Design review of a minibinder against a Thomasclavelia tetraphosphatase

The binder covered a surface of helices and loops on the symmetrical bis(5'-nucleosyl)-tetraphosphatase from Thomasclavelia. That surface included a group of aromatic and aliphatic side chains, stretches of exposed backbone and a positively charged patch. All structures and binding outcomes described here were computed by a model, and none was measured in an experiment.

Target sequence: MMDLNYIQTPLRNQTIEEQIKDFYLLNNKERTYQHVLGVAMAAEKLALQYQEDIRACILAALLHDISAVITPQDMMKIANELQWQLDSAEKIYPFLLHQKISALIAYEYFQIRDLSILKAIESHTTLRSNPSKLDMIIFIADKLAWDQSGEPPFKKNIEMALNDSLEAACYQYIKYQFDHDLLLFPHCWIIEAYRWLEKSHCK

Starting binder sequence: MSLLMWKYLQKIDAVFFRFYRYYIKGDKEIKDYIDADQFEELAEEILEEFREETTGDSDDLQDEEGLKEAAENHLEIAREAEAAQ

Predicted complex (target, then binder):
Amino acid sequence: MMDLNYIQTPLRNQTIEEQIKDFYLLNNKERTYQHVLGVAMAAEKLALQYQEDIRACILAALLHDISAVITPQDMMKIANELQWQLDSAEKIYPFLLHQKISALIAYEYFQIRDLSILKAIESHTTLRSNPSKLDMIIFIADKLAWDQSGEPPFKKNIEMALNDSLEAACYQYIKYQFDHDLLLFPHCWIIEAYRWLEKSHCK
Amino acid sequence: MSLLMWKYLQKIDAVFFRFYRYYIKGDKEIKDYIDADQFEELAEEILEEFREETTGDSDDLQDEEGLKEAAENHLEIAREAEAAQ
Repeated sequence: MMDLNYIQTPLRNQTIEEQIKDFYLLNNKERTYQHVLGVAMAAEKLALQYQEDIRACILAALLHDISAVITPQDMMKIANELQWQLDSAEKIYPFLLHQKISALIAYEYFQIRDLSILKAIESHTTLRSNPSKLDMIIFIADKLAWDQSGEPPFKKNIEMALNDSLEAACYQYIKYQFDHDLLLFPHCWIIEAYRWLEKSHCK
Repeated sequence: MSLLMWKYLQKIDAVFFRFYRYYIKGDKEIKDYIDADQFEELAEEILEEFREETTGDSDDLQDEEGLKEAAENHLEIAREAEAAQ
């Protein structure tokens, strides 16, 4: 576990949901906490629709941005101390490490041992090749709850594609990014996800 | 990471693309290319626009720090590419 002196930790005599809430609030991340609540609501709806484990989806959603308490410089220090092999995109955009660091915090601080939850947190920004339903639910829920500053142009396309499948929704979001040249230095995981989706679910 | 941070990251990448096309991809026919010093100046203007559009709370400061790190990494790429010319 990284020892970062500025991070305050919650009392352990609470439910895990209350510990997660207090972890955000003790570290001045109220806006991030409100965001992850919105993502959790979207993820619960998708879990019902696609018959996935509701509690796993809610927990993954609440934890997916938990690394917000860590500065981007400290995220890079953690990655170096753990000798992580960095993707070229992570070297250019260190904030992309937030997905992997959130999974690390979920594992170390919150004792999450369910690999399906950890993998969904770890890829919530980039997705991955051959994604699980949980991976796709968290990836999409994050995009659907993303409405703080106007409506993102891809939201309607995602919502329509969800009538077909989780894969179709993920494909529509990722295709939008590549079609509009929005990823100058794309992470290898989103490239691999795009290729997988094209082979498996392109109509 | 916020939708506003993504908007400003895209602005940084779009500006850097004008350097990238000319100096890295070798497309010498483009007219709107920039050099590394021009990228640095434009990136600082983008960061200032971000600060003006935000309230400066803890989340905004973290997003700004991430944008600044990305801009600095782009500039390092640009200066290395120019030195190799």

The 85-residue binder met the target mainly through its first and third helices. Each design was compared with the parent sequence, meaning the best one up to that point.

1. When phenylalanine 16 was changed to leucine, predicted binding fell sharply. In the binder's first helix, Phe16 had rested against the target's Leu184 and Phe185. With leucine, the binder could not be placed reliably, so there were no new contacts to read. The smaller side chain probably could not replace the broad face of the ring, and Phe16 was kept.

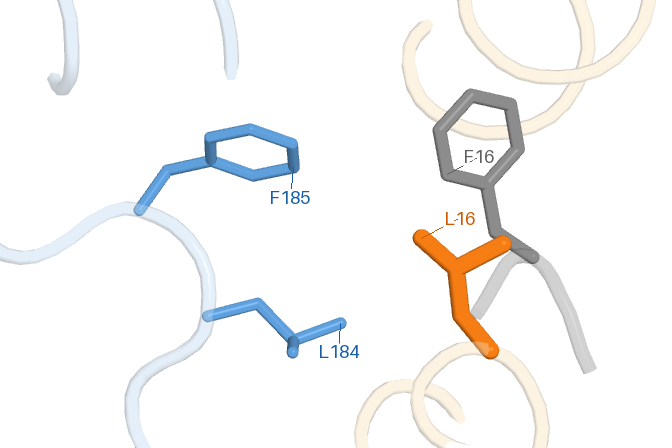
Phenylalanine 16 to leucine, with the old side chain in gray, the new one in orange and the target's Leu184 and Phe185 in blue. Throughout, dashed lines are the polar contacts of just the one model drawn; only those that persist from model to model count as bonds in the text.

2. Predicted affinity after changing aspartate 13 to tyrosine was greatly reduced. Asp13, also in the first helix, had hydrogen-bonded to the target's Tyr93 and lain against both that ring and Leu184. The variant had no dependable modelled position on the target, which suggested that tyrosine was too bulky for this space. The swap was dropped.

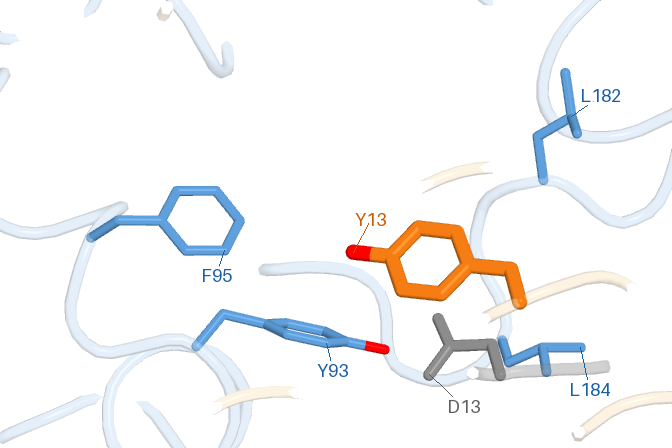
Aspartate 13 to tyrosine, with the target's Tyr93, Phe95, Leu182 and Leu184.

3. Modelling leucine 3 to aspartate suggested better binding. At the start of the first helix, Leu3 had touched only the target's Trp146. Aspartate kept that contact and added hydrogen bonds involving backbone atoms with the target's Asp147. Engaging more of this loop may have outweighed the cost of bringing two negative charges together. This design became the parent sequence.

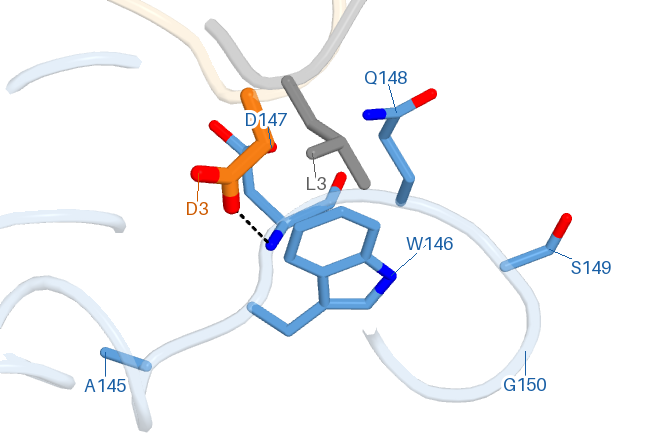
Leucine 3 to aspartate, beside the target's Trp146, Asp147 and Gln148.

4. With aspartate 3 changed to tyrosine, predicted binding stayed about level. The ring gave up the hydrogen bonds to the target's Asp147 and lay against Trp146 and Pro152, while the backbone of the binder's Met1 gained a hydrogen bond to that tryptophan. One way of holding the loop apparently substituted for another. Asp3 remained.

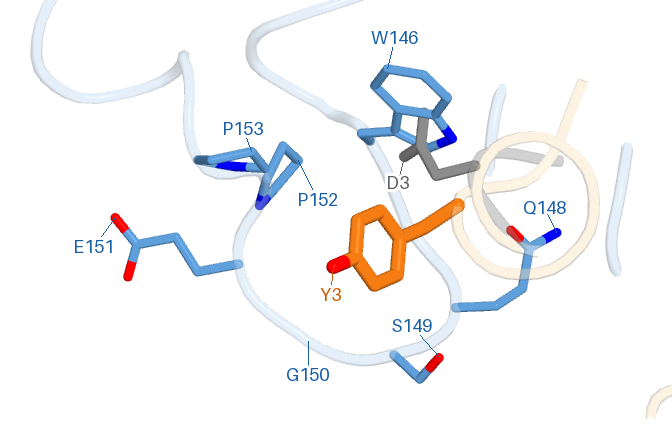
Aspartate 3 to tyrosine, near the target's Trp146, Gln148 and Pro152.

5. Computed affinity after changing glutamate 69 to aspartate was essentially unchanged. In the binder's third helix, Glu69 had touched the target's Pro72, and the shorter aspartate touched Pro94 instead. Neither acid offered much nonpolar surface to these proline rings, which may explain the tie. The parent sequence stood.

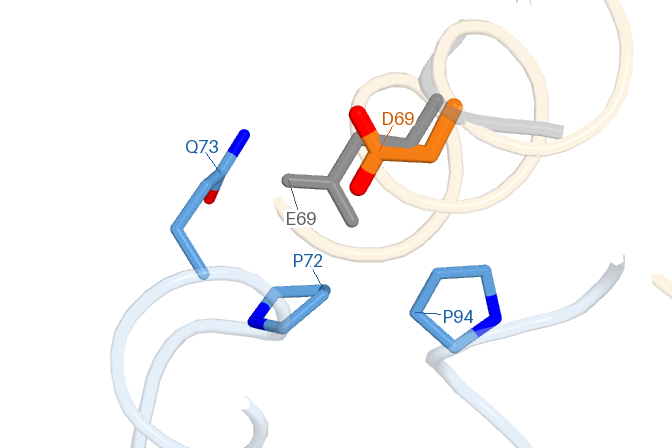
Glutamate 69 to aspartate, with the target's Pro72, Gln73 and Pro94.

6. The prediction for aspartate 57 to lysine pointed to poorer binding. From the loop before the third helix, Asp57 had formed a salt bridge with the target's Arg31. Lysine made no lasting contact, and the binder's Asp3 and Ser58 lost backbone hydrogen bonds to the target, although Met1 gained one. Placing a positive charge near the arginine was a plausible cause, and the swap was discarded.

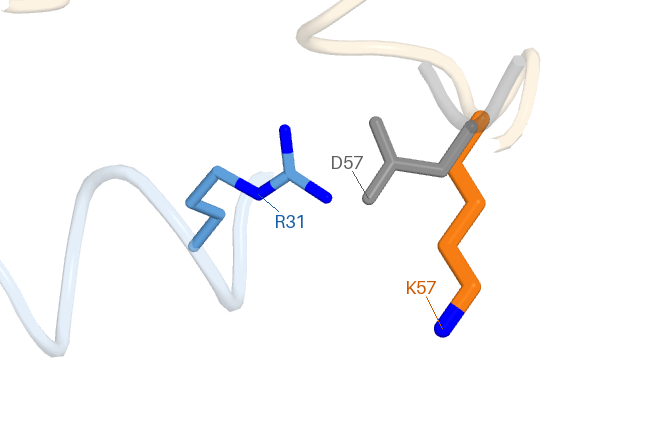
Aspartate 57 to lysine, with the target's Arg31.

7. When aspartate 59 was changed to glutamate, modelled binding held steady. Early in the third helix, Asp59 had lain against the target's Lys29 and Arg31 and hydrogen-bonded to Thr32. The longer acid added a salt bridge to Arg31 and hydrogen bonds to the backbone of Glu30 and Arg31. The binder's Asp3, Leu4 and Ser58 lost contacts, perhaps offsetting those gains, and Asp59 was retained.

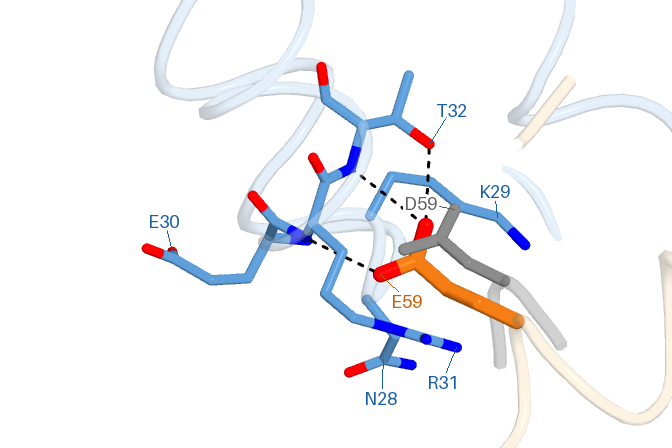
Aspartate 59 to glutamate, beside the target's Lys29, Glu30, Arg31 and Thr32.

8. Expected affinity after changing leucine 9 to tyrosine was reduced. Both side chains reached from the first helix to the target's Tyr93 and Phe95, so the local contacts did not explain the result. Elsewhere, the binder's Gln10 gained a hydrogen bond, while Ser58 and Asp59 lost contacts around the target's Asn28 and Lys29. The larger ring may have shifted the whole binder. Leu9 stayed.

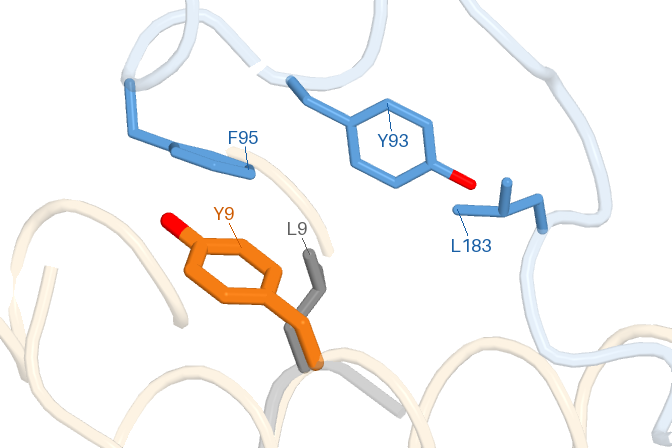
Leucine 9 to tyrosine, with the target's Tyr93, Phe95 and Leu183.

9. Modelling glutamine 62 to leucine suggested weaker binding. From the third helix, Gln62 had hydrogen-bonded to the backbone of the target's Ala68 and Ile70 and touched Pro72. Leucine sat against the target's Ala68, Thr71 and Pro72, but its side chain could not form hydrogen bonds. Nonpolar contact seemed a poor exchange for pairing with that backbone, and Gln62 was kept.

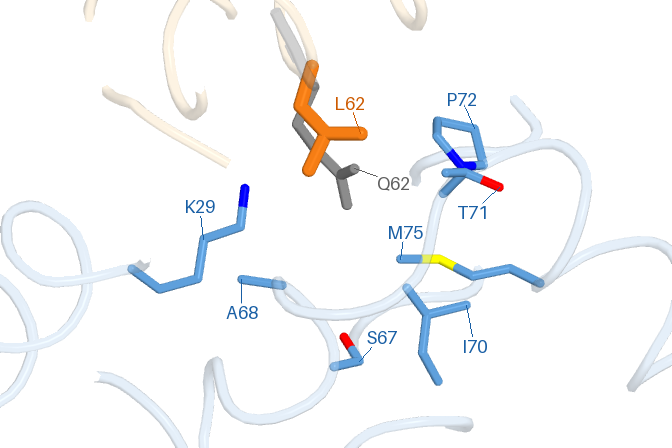
Glutamine 62 to leucine, among the target's Ala68, Ile70, Thr71 and Pro72.

10. With aspartate 57 changed to serine, predicted binding hardly moved. Like lysine in design 6, serine lost the salt bridge to the target's Arg31 and found no stable partner. The bridge therefore looked dispensable, and the earlier penalty more likely came from lysine itself, perhaps through its charge. The parent sequence was unchanged.

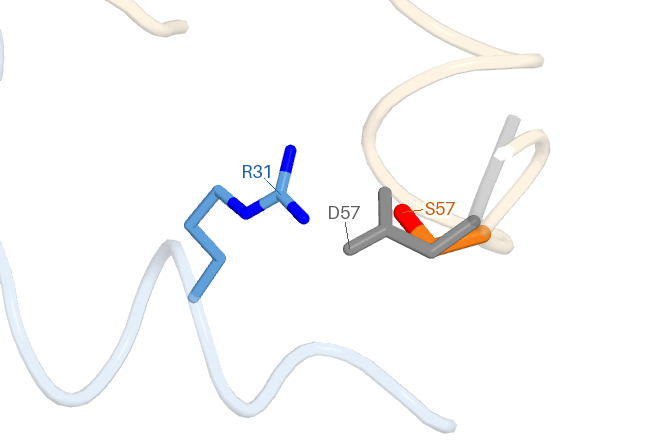
Aspartate 57 to serine, with the target's Arg31.

11. Computed affinity after changing both aspartate 3 to phenylalanine and tryptophan 6 to tyrosine was about the same. Phe3 traded the hydrogen bonds with the target's Asp147 for contact with Gln148 and Pro152, while still touching Trp146. A turn along the first helix, Trp6 had met the target's Phe95, whereas Tyr6 met Trp146 and Phe154 and hydrogen-bonded to Gln177. The added contacts brought no net predicted gain, and neither swap was carried forward.

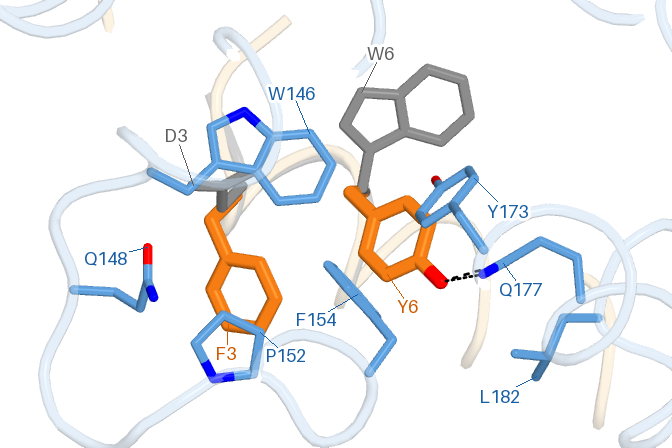
Aspartate 3 to phenylalanine and tryptophan 6 to tyrosine, with the target's Trp146, Gln148, Pro152, Phe154 and Gln177.

12. The prediction for aspartate 13 to glutamate indicated little change in binding. Glutamate preserved the hydrogen bond and contact with the target's Tyr93 but no longer touched Leu184, and the binder's Asp3 lost a backbone hydrogen bond. Set beside design 2, this suggested that either acid could partner the tyrosine where a bulky ring could not. Asp13 remained.

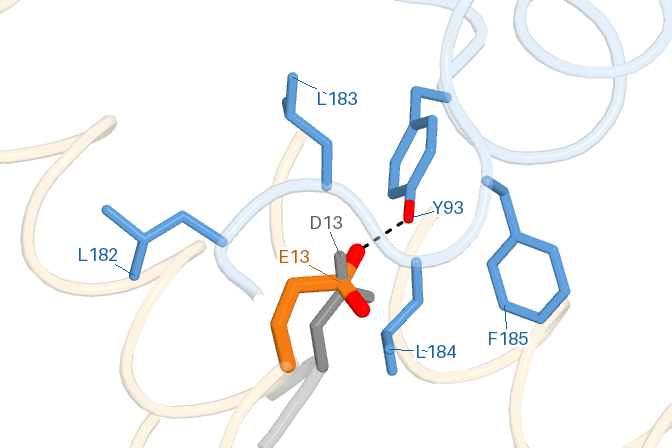
Aspartate 13 to glutamate, near the target's Tyr93 and Leu184.

13. When phenylalanine 17 was changed to arginine, predicted binding went up. In the first helix, Phe17 had simply leaned on the target's Leu184. Arginine kept that contact and added a hydrogen bond to the backbone of the target's Asp181. Its hydrocarbon stem and positive tip probably suited a place where nonpolar surface bordered an acidic residue. This design became the parent sequence.

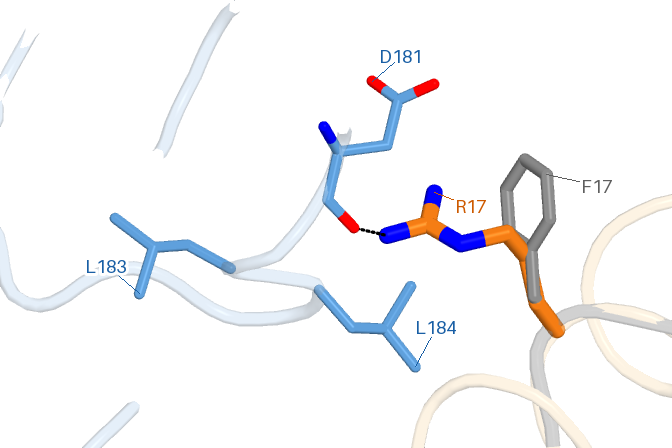
Phenylalanine 17 to arginine, with the target's Asp181, Leu183 and Leu184.

14. Expected affinity after changing aspartate 57 to serine together with glutamate 69 to leucine was improved. Ser57 again gave up the salt bridge to the target's Arg31, which gained a salt bridge with the binder's Asp63 and a hydrogen bond from the backbone of Asp59. Glu69 had only grazed the target in this parent sequence, whereas leucine settled against the target's Pro72, Gln73 and Pro94. The binder's Glu65 also gained a hydrogen bond to the backbone of that glutamine. Since serine alone had been neutral on an earlier parent sequence, leucine was the likelier contributor, though it was never tried alone. Both swaps were carried forward.

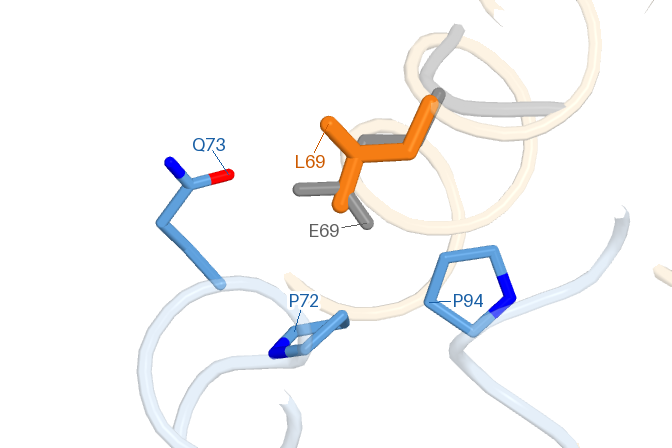
Glutamate 69 to leucine, with the target's Pro72, Gln73 and Pro94.

15. Modelling glutamate 65 to leucine suggested similar binding. In the third helix, Glu65 had touched the target's Pro72 and hydrogen-bonded to the backbone of Gln73. Leucine kept the proline contact and replaced the bond with contact to the target's Thr71, apparently an even trade. Glu65 was retained.

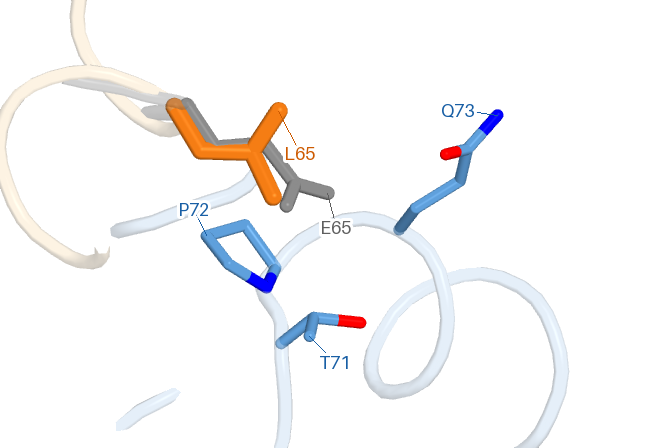
Glutamate 65 to leucine, beside the target's Thr71, Pro72 and Gln73.

16. With glutamate 65 changed to asparagine and leucine 69 to methionine, predicted binding stayed about where it was. Asn65 still touched the target's Pro72 and hydrogen-bonded to Gln73, and Met69 covered the same target residues as leucine, namely Pro72, Gln73 and Pro94. Each seemed to fill its predecessor's role, and neither was adopted.

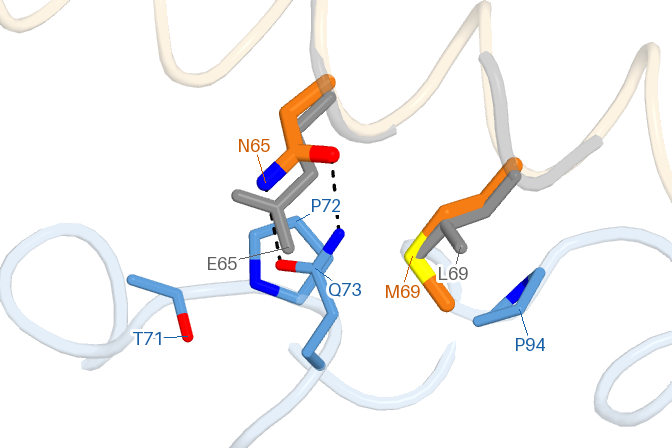
Glutamate 65 to asparagine and leucine 69 to methionine, with the target's Thr71, Pro72, Gln73 and Pro94.

The best design overall was design 14, which carried leucine 3 to aspartate, phenylalanine 17 to arginine, aspartate 57 to serine and glutamate 69 to leucine. Its predicted binding was far better than that of the starting binder, and its interface was modelled with confidence.

Final binder sequence: MSDLMWKYLQKIDAVFRRFYRYYIKGDKEIKDYIDADQFEELAEEILEEFREETTGSSDDLQDEEGLKLAAENHLEIAREAEAAQ

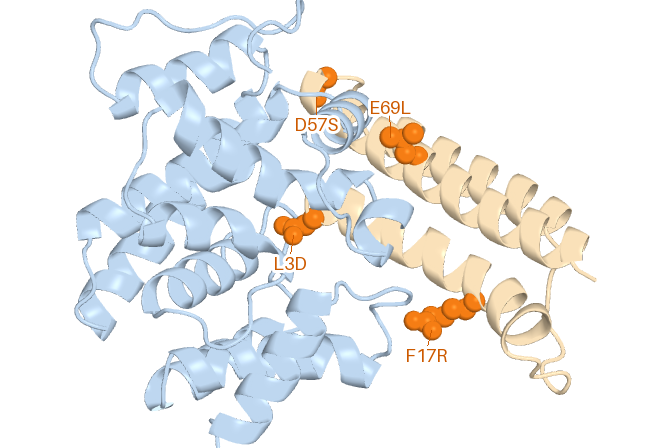
The whole final complex, with the target in pale blue, the binder in pale orange and the side chains that differ from the start as orange spheres.

Along the binder's first helix, the predictions favored Phe16 against the target's Leu184 and Phe185, an acid at position 13 to pair with the target's Tyr93, and Leu9 against the target's Tyr93 and Phe95. Position 17 did better with arginine, which in the final model also formed a salt bridge with the target's Asp181. At position 3, aspartate and aromatic residues fared similarly, and all reached more of the target than leucine had.

Along the third helix, the predictions favored Gln62 for hydrogen bonding to the target's backbone and, less certainly, a nonpolar leucine or methionine at position 69 against the target's Pro72 and Pro94. Either acid served at position 59, facing the target's Lys29 and Arg31, and position 65 accepted both polar and nonpolar side chains. The choices they disfavored most were leucine at binder position 16 and tyrosine at 13, followed by tyrosine at 9, lysine at 57 and leucine at 62.